# Antibody variants against an ArsR family regulator

The target was an ArsR family transcriptional regulator from Mesorhizobium: MVSYVRQRLAEIQADPALRRRPAKPLSFQKQAVVVAKFLAALAHEKRLLTCIHLMDGERTVTDLLARVGGTQHSLSQHLGMLVEMGIVESRAEGRWRYYSCKSEAAKDVIRVLDLLARNNALPAPPSGALERP

The starting antibody Fv, numbered sequentially along its heavy (H:) and light (L:) chains, was: VH: QITLKESGPTLVKPTQTLTLTCTVSGFSLTDYGVNWIRQPPGKALEWLGVIMKLDGKAYNAAFMSRLTITKDNSKNQVVLTMNNMDPVDTATYYCARQEGLGPYGYFAYWGQGTLVTVSS VL: DIQMTQSPSSLSASVGDRVTITCKASQDVLNFFAWYQQKPGKAPKLLIYDASTRATGVPDRFSGSGYGTDFTFTISSLQPEDIATYFCQQSLRLPLTFGQGTKLEIK

Structure prediction before any mutation:
Amino acid sequence: MVSYVRQRLAEIQADPALRRRPAKPLSFQKQAVVVAKFLAALAHEKRLLTCIHLMDGERTVTDLLARVGGTQHSLSQHLGMLVEMGIVESRAEGRWRYYSCKSEAAKDVIRVLDLLARNNALPAPPSGALERP
Amino acid sequence: QITLKESGPTLVKPTQTLTLTCTVSGFSLTDYGVNWIRQPPGKALEWLGVIMKLDGKAYNAAFMSRLTITKDNSKNQVVLTMNNMDPVDTATYYCARQEGLGPYGYFAYWGQGTLVTVSS
Amino acid sequence: DIQMTQSPSSLSASVGDRVTITCKASQDVLNFFAWYQQKPGKAPKLLIYDASTRATGVPDRFSGSGYGTDFTFTISSLQPEDIATYFCQQSLRLPLTFGQGTKLEIK
């Protein structure tokens, strides 16, 4: 017996007006662009570590630098990229600027990636990729 | 060896403030967060809140108005303060080490628990 | 809040039996999910985390499976020392929430 759902989908395919009128969220292609930009913001070891530390509390650039390493200039650039994407926010208190992770999506993605890594479910990186000065 | 131990009063009168101290050993409070979790007699565990390794805090909204968690890293102590106690707050109170990122996770290490009775 | 519903609430089985306990989350929790054993007067003991990973020192007879909303905990061959209450827990969303427990007894 042909289900109502199958019959209804056939009717939608045959009617140009129904096909031209999207009542749904962004198309898969537009979703892929948004997701790719979001993932690119997280695709750096310093930015990932920054987000992980900020899940444990607010931090200044100086505090994050001690934990993440690098230069203050490069870390400030990483923070700027995260702020631009809405992953991290900052607030001023006196002469100090505190950063925090505000994106629930970023926290969820990082937690899933951490879970996969802990269970050896990620592909092995190329030889030498984890060995750097 | 990792240990956690709850200490404080076992009897509290209604409206009083409960203060419990969790003393930890075998790990640093700068490396792990500590949660407070309670279990009313014969009932399910209830998560109260966490203080994380970098001093961030998260509280269960049901208790947020009367709950404070603080710590002293140098003393290896985490302190629960709960105002305006009521007989329904009678429970065994546990501290537990955070396993997981941020305020989320599971609990591999628990204190033995302390029963707090709230009655007049 | 994500509610955790365990089934059954109590269970009686013989030594050597296969025991299965289920837990349903009211929302998708992916595999951010754990199982605990609690004996009378004791703190809970972690058995399974990440839905299916055994904690250190936990015997092979204990296992967990599931993803999303439906989770299963299994004891492959019940032993006398397994008498306890078993709890599930989700860790995807705050507040962290626990099941009401399943009390396991030996016939």
């Amino acid at each position: 017996m042909v289900s109502y759902v199958r019959q209804r989908l056939a009717e939608i395919q045959a009617d140009p007006a129904l096909r031209r009128r999207p009542a749904k969220p962004l198309s898969f292609q537009k979703q892929a662009v948004v997701v790719a930009k979001f993932l690119a913001a997280l695709a750096h070891e310093k930015r990932l570590l920054t987000c992980i530390h900020l899940m444990d509390g607010e931090r200044t650039v100086t505090d994050l630098l001690a934990r993440v390493g690098g230069t203050q200039h490069s870390l400030s650039q990483h923070l700027g990229m995260l702020v631009e994407m809405g992953i991290v926010e900052s607030r001023a208190e006196g002469r100090w600027r505190y950063y925090s992770c505000k994106s629930e999506a970023a926290k969820d993605v990082i937690r899933v990636l951490d879970l996969l890594a802990r269970n050896n479910a990620l592909p092995a990186p190329p030889s030498g990729a984890l060995e750097r000065p | 060896q990792i240990t956690l131990k709850e200490s404080g009063p076992t009897l509290v009168k209604p409206t009083q403030t409960l203060t419990l101290t969790c003393t930890v050993s075998g790990f640093s409070l700068t490396d792990y967060g500590v949660n407070w979790i309670r279990q009313p007699p014969g009932k399910a565990l209830e998560w109260l809140g966490v203080i994380m390794k970098l001093d961030g805090k998260a509280y269960n909204a049901a208790f947020m108005s009367r709950l404070t968690i603080t710590k002293d890293n140098s003393k290896n102590q985490v302190v629960l303060t709960m105002n305006n106690m009521d007989p329904v707050d009678t429970a065994t109170y546990y501290c537990a080490r955070q396993e997981g990122l941020g305020p989320y996770g599971y609990f591999a290490y628990w204190g033995q628990g302390t029963l707090v009775t709230v009655s007049s | 809040d994500i509610q955790m519903t365990q089934s059954p609430s109590s269970l009686s089985a013989s030594v050597g039996d296969r025991v299965t306990i289920t837990c349903k989350a009211s929302q998708d929790v992916l595999n951010f999910f754990a199982w605990y054993q609690q004996k009378p007067g004791k703190a809970p003991k972690l058995l399974i985390y990440d839905a299916s990973t055994r904690a250190t020192g936990v015997p092979d007879r204990f296992s967990g499976s599931g993803y999303g909303t439906d989770f299963t905990f299994t004891i492959s061959s019940l032993q006398p020392e397994d008498i306890a209450t078993y709890f599930c827990q989700q860790s995807l969303r705050l507040p962290l929430t626990f099941g009401q427990g399943t009390k396991l007894e030996i016939k």

All structures and outcomes were computed, not measured, with each prediction scored at the binding interface.

## 1. H:Gly102

The first design changed H:glycine 102 to phenylalanine in CDR-H3, where the glycine grazed the target's Met55 and Asp56 (target residues carry no prefix). Predicted binding was weaker than at the start. No reliable pose emerged, though the loop may have lacked room for a ring.

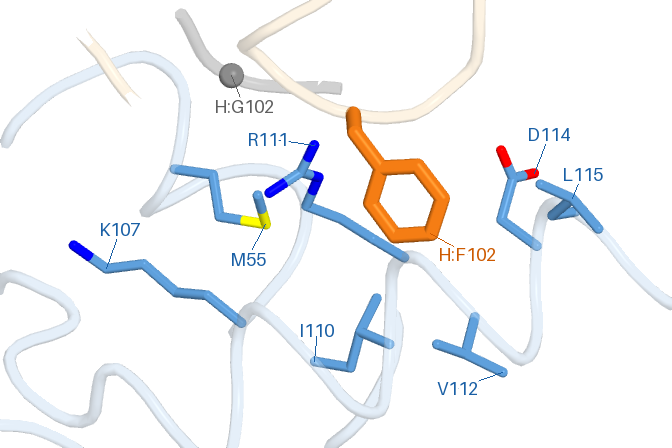
H:Glycine 102 (gray) to phenylalanine (orange), laid onto the earlier pose, with target residues including Met55 and Arg111 in blue. Only one of the repeated predictions is pictured each time, with dashes for its possible hydrogen bonds; the discussion ignores those that don't recur across predictions.

## 2. H:Met52 and H:Asp55

In CDR-H2, H:methionine 52 to tyrosine accompanied H:aspartate 55 to isoleucine. The methionine had rested against Asp56, while the aspartate only brushed Asp56 and Arg59. The design was inferior by the score. Its placement was uncertain, leaving the cause unresolved.

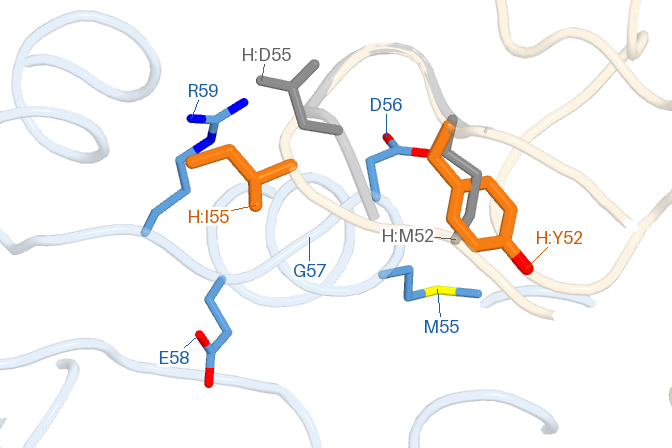
H:Methionine 52 to tyrosine and H:aspartate 55 to isoleucine, overlaid on the earlier pose near Asp56 and Arg59.

## 3. H:Met52 and H:Lys53

H:Methionine 52 to serine and H:lysine 53 to serine shortened side chains that lay against Asp56, the lysine forming a salt bridge. Predicted affinity fell. No dependable structure resulted, but serines would probably offer Asp56 less packing and no complementary charge.

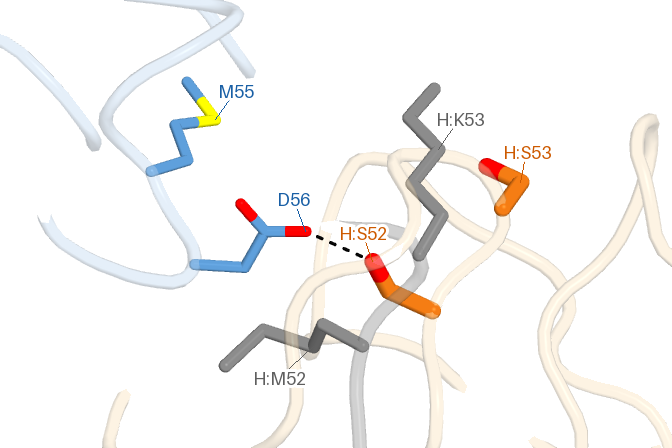
H:Methionine 52 and H:lysine 53 to serine, beside Met55 and Asp56.

## 4. H:Leu101, H:Gly102 and L:Leu30

This design combined H:leucine 101 to alanine, H:glycine 102 to tryptophan and L:leucine 30 to phenylalanine. H:Leu101 had pressed against Met55, Arg111 and Asp114; the glycine skimmed Met55 and Asp56, and L:Leu30 skimmed Val112. The modelled interface deteriorated. Without a trustworthy pose, lost leucine packing and crowding by the rings both remained plausible.

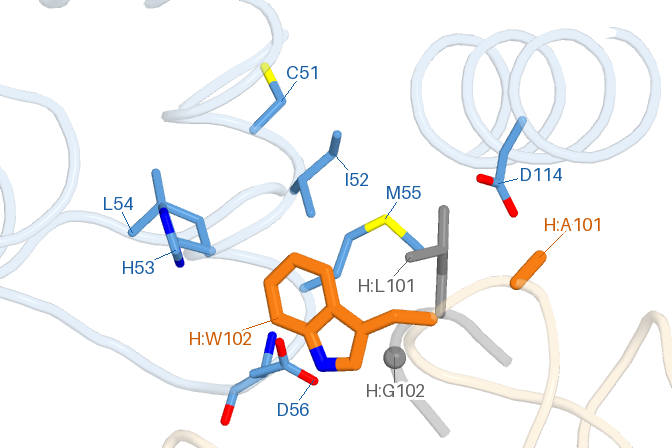
H:Leucine 101 to alanine and H:glycine 102 to tryptophan, overlaid on the earlier pose near Met55, Asp56 and Asp114.

## 5. H:Lys53, H:Asp55 and H:Leu101

H:Lysine 53 to serine, H:aspartate 55 to glutamate and H:leucine 101 to arginine altered the salt-bridge partner of Asp56, a peripheral acid and the leucine against Arg111. Together they were predicted to be harmful. The binder could not be placed reliably, although an arginine beside Arg111 might have been repelled.

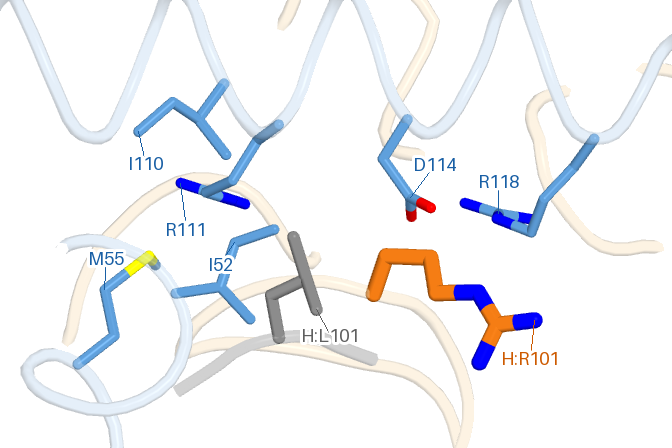
H:Leucine 101 to arginine, overlaid on the earlier pose near Met55, Arg111 and Asp114.

## 6. H:Leu54

H:Leucine 54 to phenylalanine enlarged a CDR-H2 residue nestled among His53, Asp56, Arg59 and Arg67, with a backbone hydrogen bond to Arg59. Predicted affinity rose, and this became the running best.

The phenylalanine kept those neighbours and added Gly57, while its backbone now bonded to that of Asp56. Nearby, Arg67 gained a hydrogen bond from the H:Thr30 backbone and a salt bridge with H:Asp31, and H:Lys53 hydrogen-bonded to His53. The broader side chain may have settled the heavy chain more closely onto this patch.

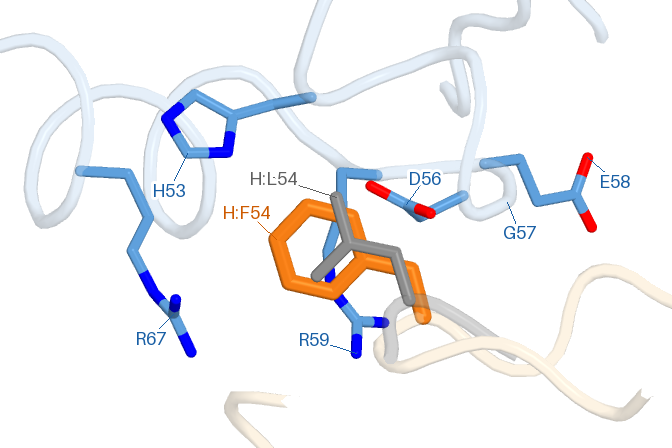
H:Leucine 54 to phenylalanine near His53, Asp56 and Arg67, with the old binder laid onto the new pose.

## 7. H:Gly56 and L:Asp50

H:Glycine 56 to arginine was paired with L:aspartate 50 to tyrosine. The glycine had shared a backbone hydrogen bond with Asp56; the aspartate had touched Leu115 and formed a salt bridge with Arg118. Predicted binding was much weaker. No convincing pose was found, but crowding at the glycine or loss of the charge pair could have contributed.

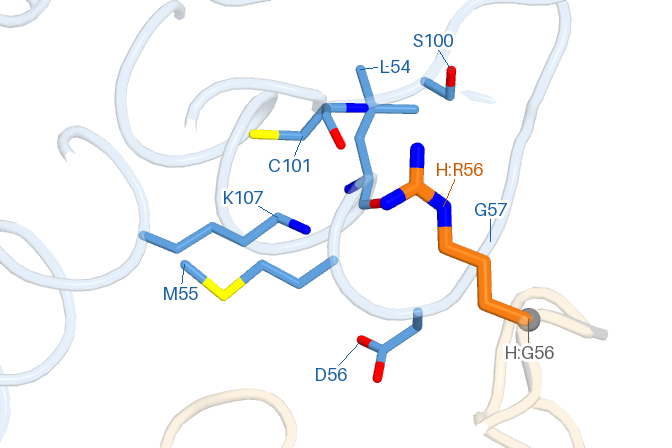
H:Glycine 56 to arginine, overlaid on the earlier pose near Asp56 and Gly57.

## 8. H:Leu101 and L:Arg93

The replacements were H:leucine 101 to aspartate and L:arginine 93 to lysine. The leucine had contacted Arg111 and Asp114, and the arginine had paired with Asp108 close to Arg111. The design proved far inferior by the score. Its geometry was unresolved; since lysine preserved the charge, an acid facing Asp114 seemed the likelier cause.

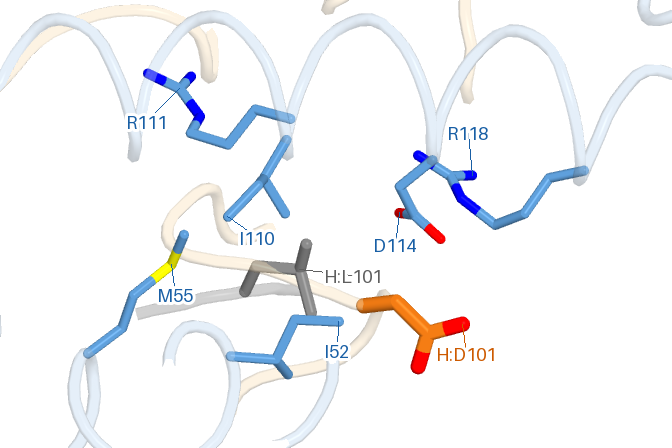
H:Leucine 101 to aspartate, overlaid on the earlier pose near Arg111 and Asp114.

## 9. H:Phe54, H:Ala58 and L:Leu92

H:Phenylalanine 54 to leucine reversed the earlier replacement beside His53 and Arg67, alongside H:alanine 58 to histidine and L:leucine 92 to arginine. The alanine had made no lasting contact, and L:Leu92 had bonded to Arg111 through its backbone. The modelled interface improved greatly, and all three were carried forward.

In a shifted pose, H:His58 hydrogen-bonded to the backbones of Met55 and Asp56, and L:Arg92 formed a salt bridge with Asp108. The H:Leu54 backbone bonded to Asp56 and Arg59, and that of H:Gly56 to Asp56. H:Pro103 met Met55 and H:Tyr104 bonded to Lys107, while the neighbouring contacts gained in design 6 disappeared. Polar side chains reaching exposed backbone and a helical acid probably outweighed that loss, though no replacement was isolated.

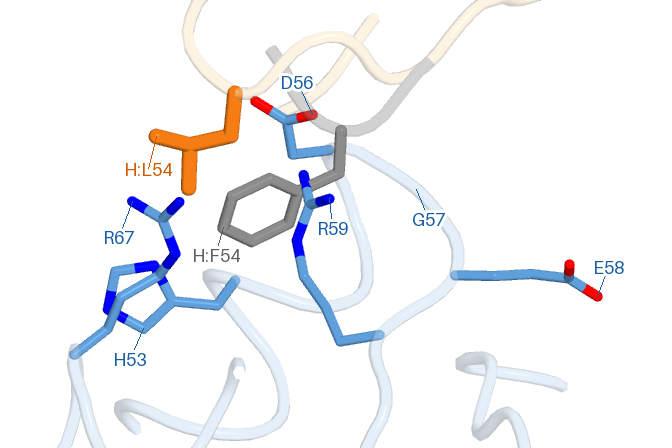
H:Phenylalanine 54 to leucine, with His53, Asp56, Arg59 and Arg67.

## 10. H:Leu54 and H:His58

H:Leucine 54 to phenylalanine returned, now with H:histidine 58 to threonine. Both old residues had hydrogen-bonded to the segment around Asp56. Predicted affinity fell below the running best. The threonine made no stable contact, the ring touched only Arg67, and H:Gly56 lost its bond. Phenylalanine's earlier benefit may have depended on the pose, or been outweighed by losing the histidine.

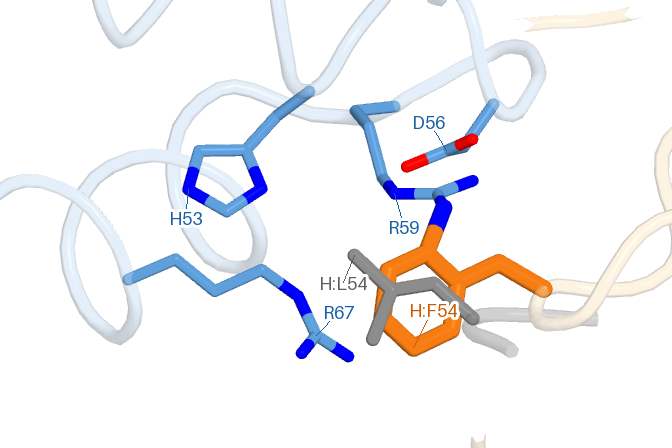
H:Leucine 54 to phenylalanine, with His53, Asp56, Arg59 and Arg67.

## 11. L:Tyr49 and L:Ser91

L:Tyrosine 49 to arginine changed a framework residue in faint contact with Arg118, and L:serine 91 to asparagine changed a CDR-L3 residue bonded to Arg111 through backbone and side chain. Predicted binding was stronger, making this the running best.

L:Asn91 kept only the backbone bond, and the L:Arg92 backbone gained one to Arg111, perhaps reflecting a better-seated loop. However, L:Arg49 brought a like charge near Arg118, so the contacts did not fully explain the gain.

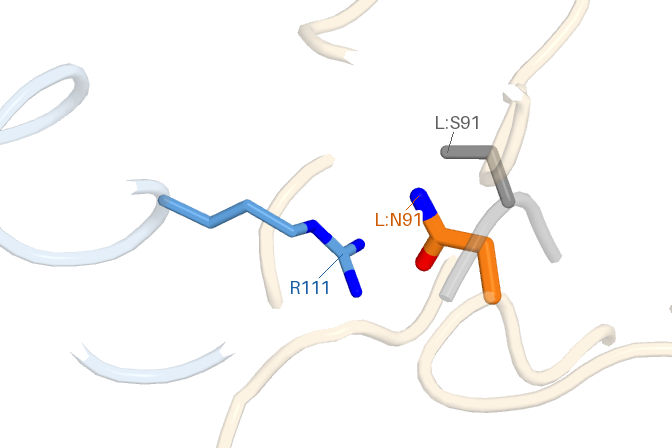
L:Serine 91 to asparagine, beside Arg111.

## 12. H:Leu54, H:Pro103 and H:Tyr104

This design joined H:leucine 54 to tyrosine, H:proline 103 to tryptophan and H:tyrosine 104 to glutamine. The leucine had lain against His53, Asp56 and Arg67, the proline against Met55, and the tyrosine against Lys107 and Arg111. The modelled interface deteriorated sharply.

H:Tyr54 preserved the leucine's contacts and H:Trp103 additionally reached Lys107, but H:Gln104 engaged only Arg111, which H:Leu101 no longer touched. Disturbed CDR-H3 packing was therefore a plausible cause.

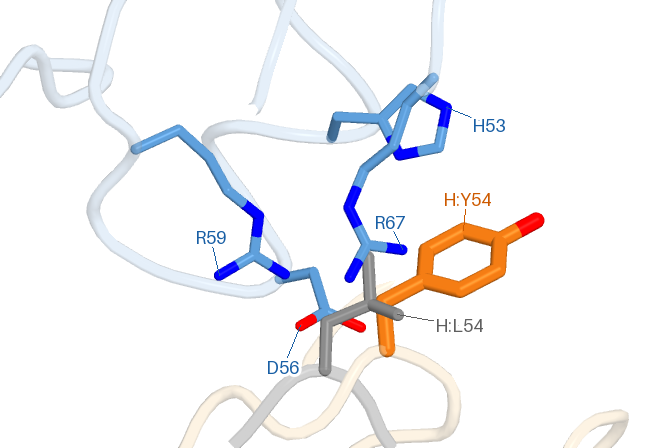
H:Leucine 54 to tyrosine, with His53, Asp56, Arg59 and Arg67.

## 13. H:Tyr104

H:Tyrosine 104 to phenylalanine removed the hydroxyl from a residue hydrogen-bonded to Lys107. The replacement was predicted to be harmless, but gave no advantage and was not retained. The ring still lay against Lys107 and Arg111, suggesting that packing along these long side chains mattered more than the bond.

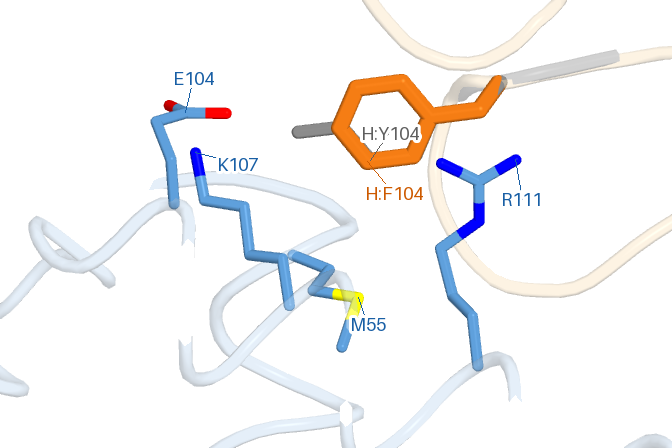
H:Tyrosine 104 to phenylalanine, near Lys107 and Arg111.

## 14. H:Gly56, H:Tyr104 and L:Arg93

H:Glycine 56 to alanine, H:tyrosine 104 to arginine and L:arginine 93 to threonine came together. The old residues had supplied, respectively, a backbone bond to Asp56, packing against Lys107 and Arg111, and salt bridges with Glu104 and Asp108. Predicted affinity fell steeply.

L:Thr93 held no contact, and H:Ala56 and H:Leu54 lost their backbone bonds, although H:Lys53 paired with Asp56. H:Arg104 reached Glu104 and bonded to Arg111, but probably paid for lying near Lys107 and Arg111, both positive.

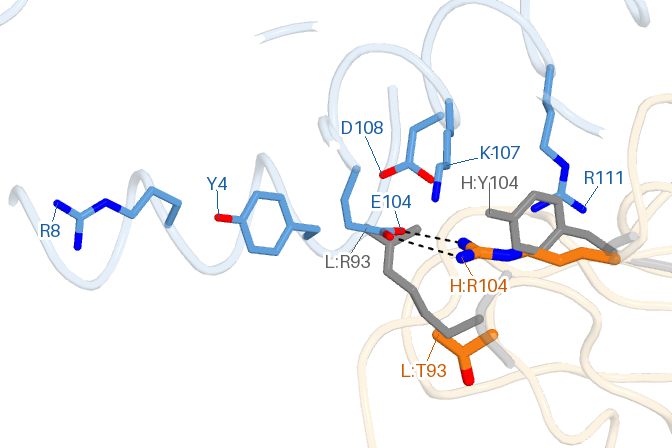
H:Tyrosine 104 to arginine and L:arginine 93 to threonine, with Glu104, Lys107, Asp108 and Arg111.

## 15. H:Gly56 and L:Arg93

H:Glycine 56 to proline and L:arginine 93 to asparagine again altered the partners of Asp56 and of Glu104 and Asp108. By the score, the design was far inferior. The asparagine engaged neither acid, and the proline touched Asp56 and Gly57 without the backbone bond. H:Leu54 again lost its bonds as H:Lys53 paired with Asp56, suggesting that a side chain at H:56 displaced the loop, though the lost arginine could have mattered equally.

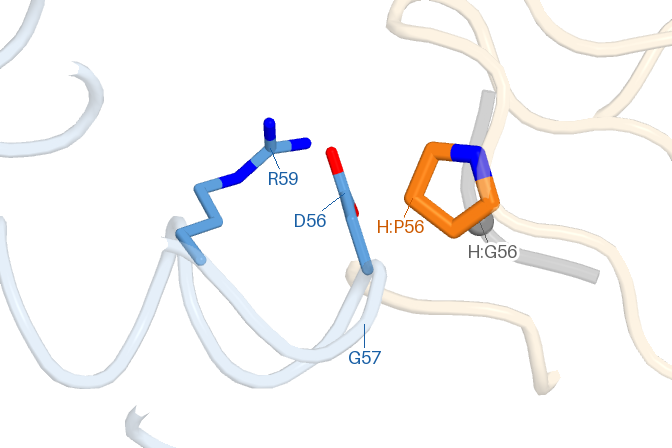
H:Glycine 56 to proline, with Asp56, Gly57 and Arg59.

## 16. H:Pro103, H:Tyr106 and L:Phe32

The replacements were H:proline 103 to glutamate, H:tyrosine 106 to methionine and L:phenylalanine 32 to arginine. The proline had contacted Met55, the tyrosine had grazed Arg118, and the phenylalanine had covered Arg111 and Val112. Predicted binding was much weaker. No pose was dependable, but charged groups probably substituted poorly for nonpolar packing.

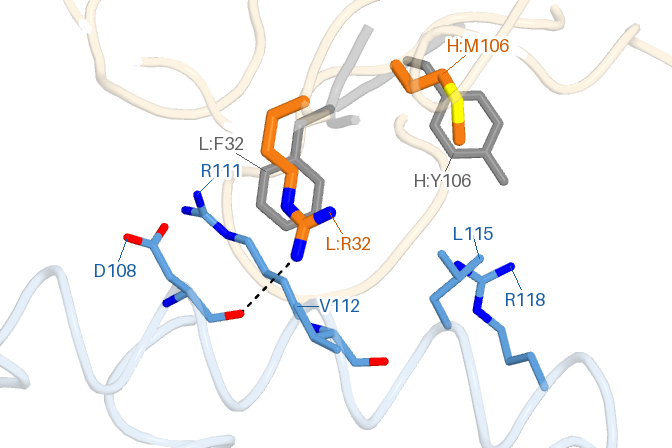
L:Phenylalanine 32 to arginine and H:tyrosine 106 to methionine, near Arg111, Val112 and Arg118.

## What the predictions favored

Design 11 was the best overall: VH: QITLKESGPTLVKPTQTLTLTCTVSGFSLTDYGVNWIRQPPGKALEWLGVIMKLDGKHYNAAFMSRLTITKDNSKNQVVLTMNNMDPVDTATYYCARQEGLGPYGYFAYWGQGTLVTVSS VL: DIQMTQSPSSLSASVGDRVTITCKASQDVLNFFAWYQQKPGKAPKLLIRDASTRATGVPDRFSGSGYGTDFTFTISSLQPEDIATYFCQQNRRLPLTFGQGTKLEIK

It carried H:His58, L:Arg49, L:Asn91 and L:Arg92 and was far superior to the start by the score, with an interface predicted at moderate confidence.

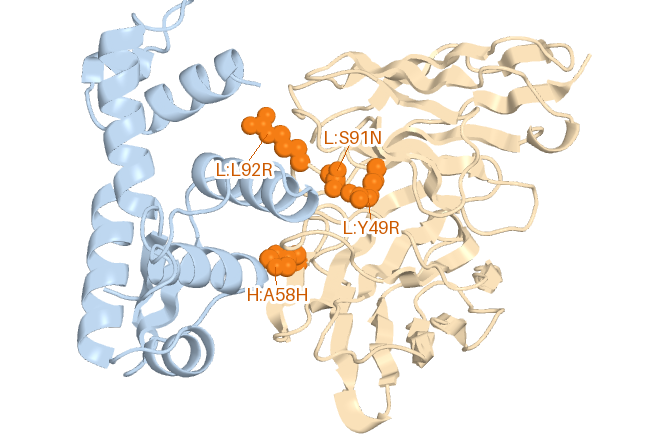
The final complex, with the target pale blue, the binder pale orange and side chains differing from the start as orange spheres.

Around the target's Asp56, the predictions favored backbone hydrogen bonding, with glycine at H:56, histidine at H:58 and supporting packing from H:Met52. H:54 suited a hydrophobic residue: phenylalanine in the starting context, leucine in the best design.

Along the helix from Glu104 to Arg118, they favored arginines at L:92 and L:93 facing the acids, backbone bonds from L:91 and L:92 to Arg111, and packing around Arg111 from H:Leu101, L:Phe32 and an aromatic ring at H:104. H:Pro103 covered nearby Met55.

Although most evidence came from combined replacements, the predictions argued against side chains at H:56, bulk at H:102, charges at the nonpolar packing positions and loss of the positive charge at L:93.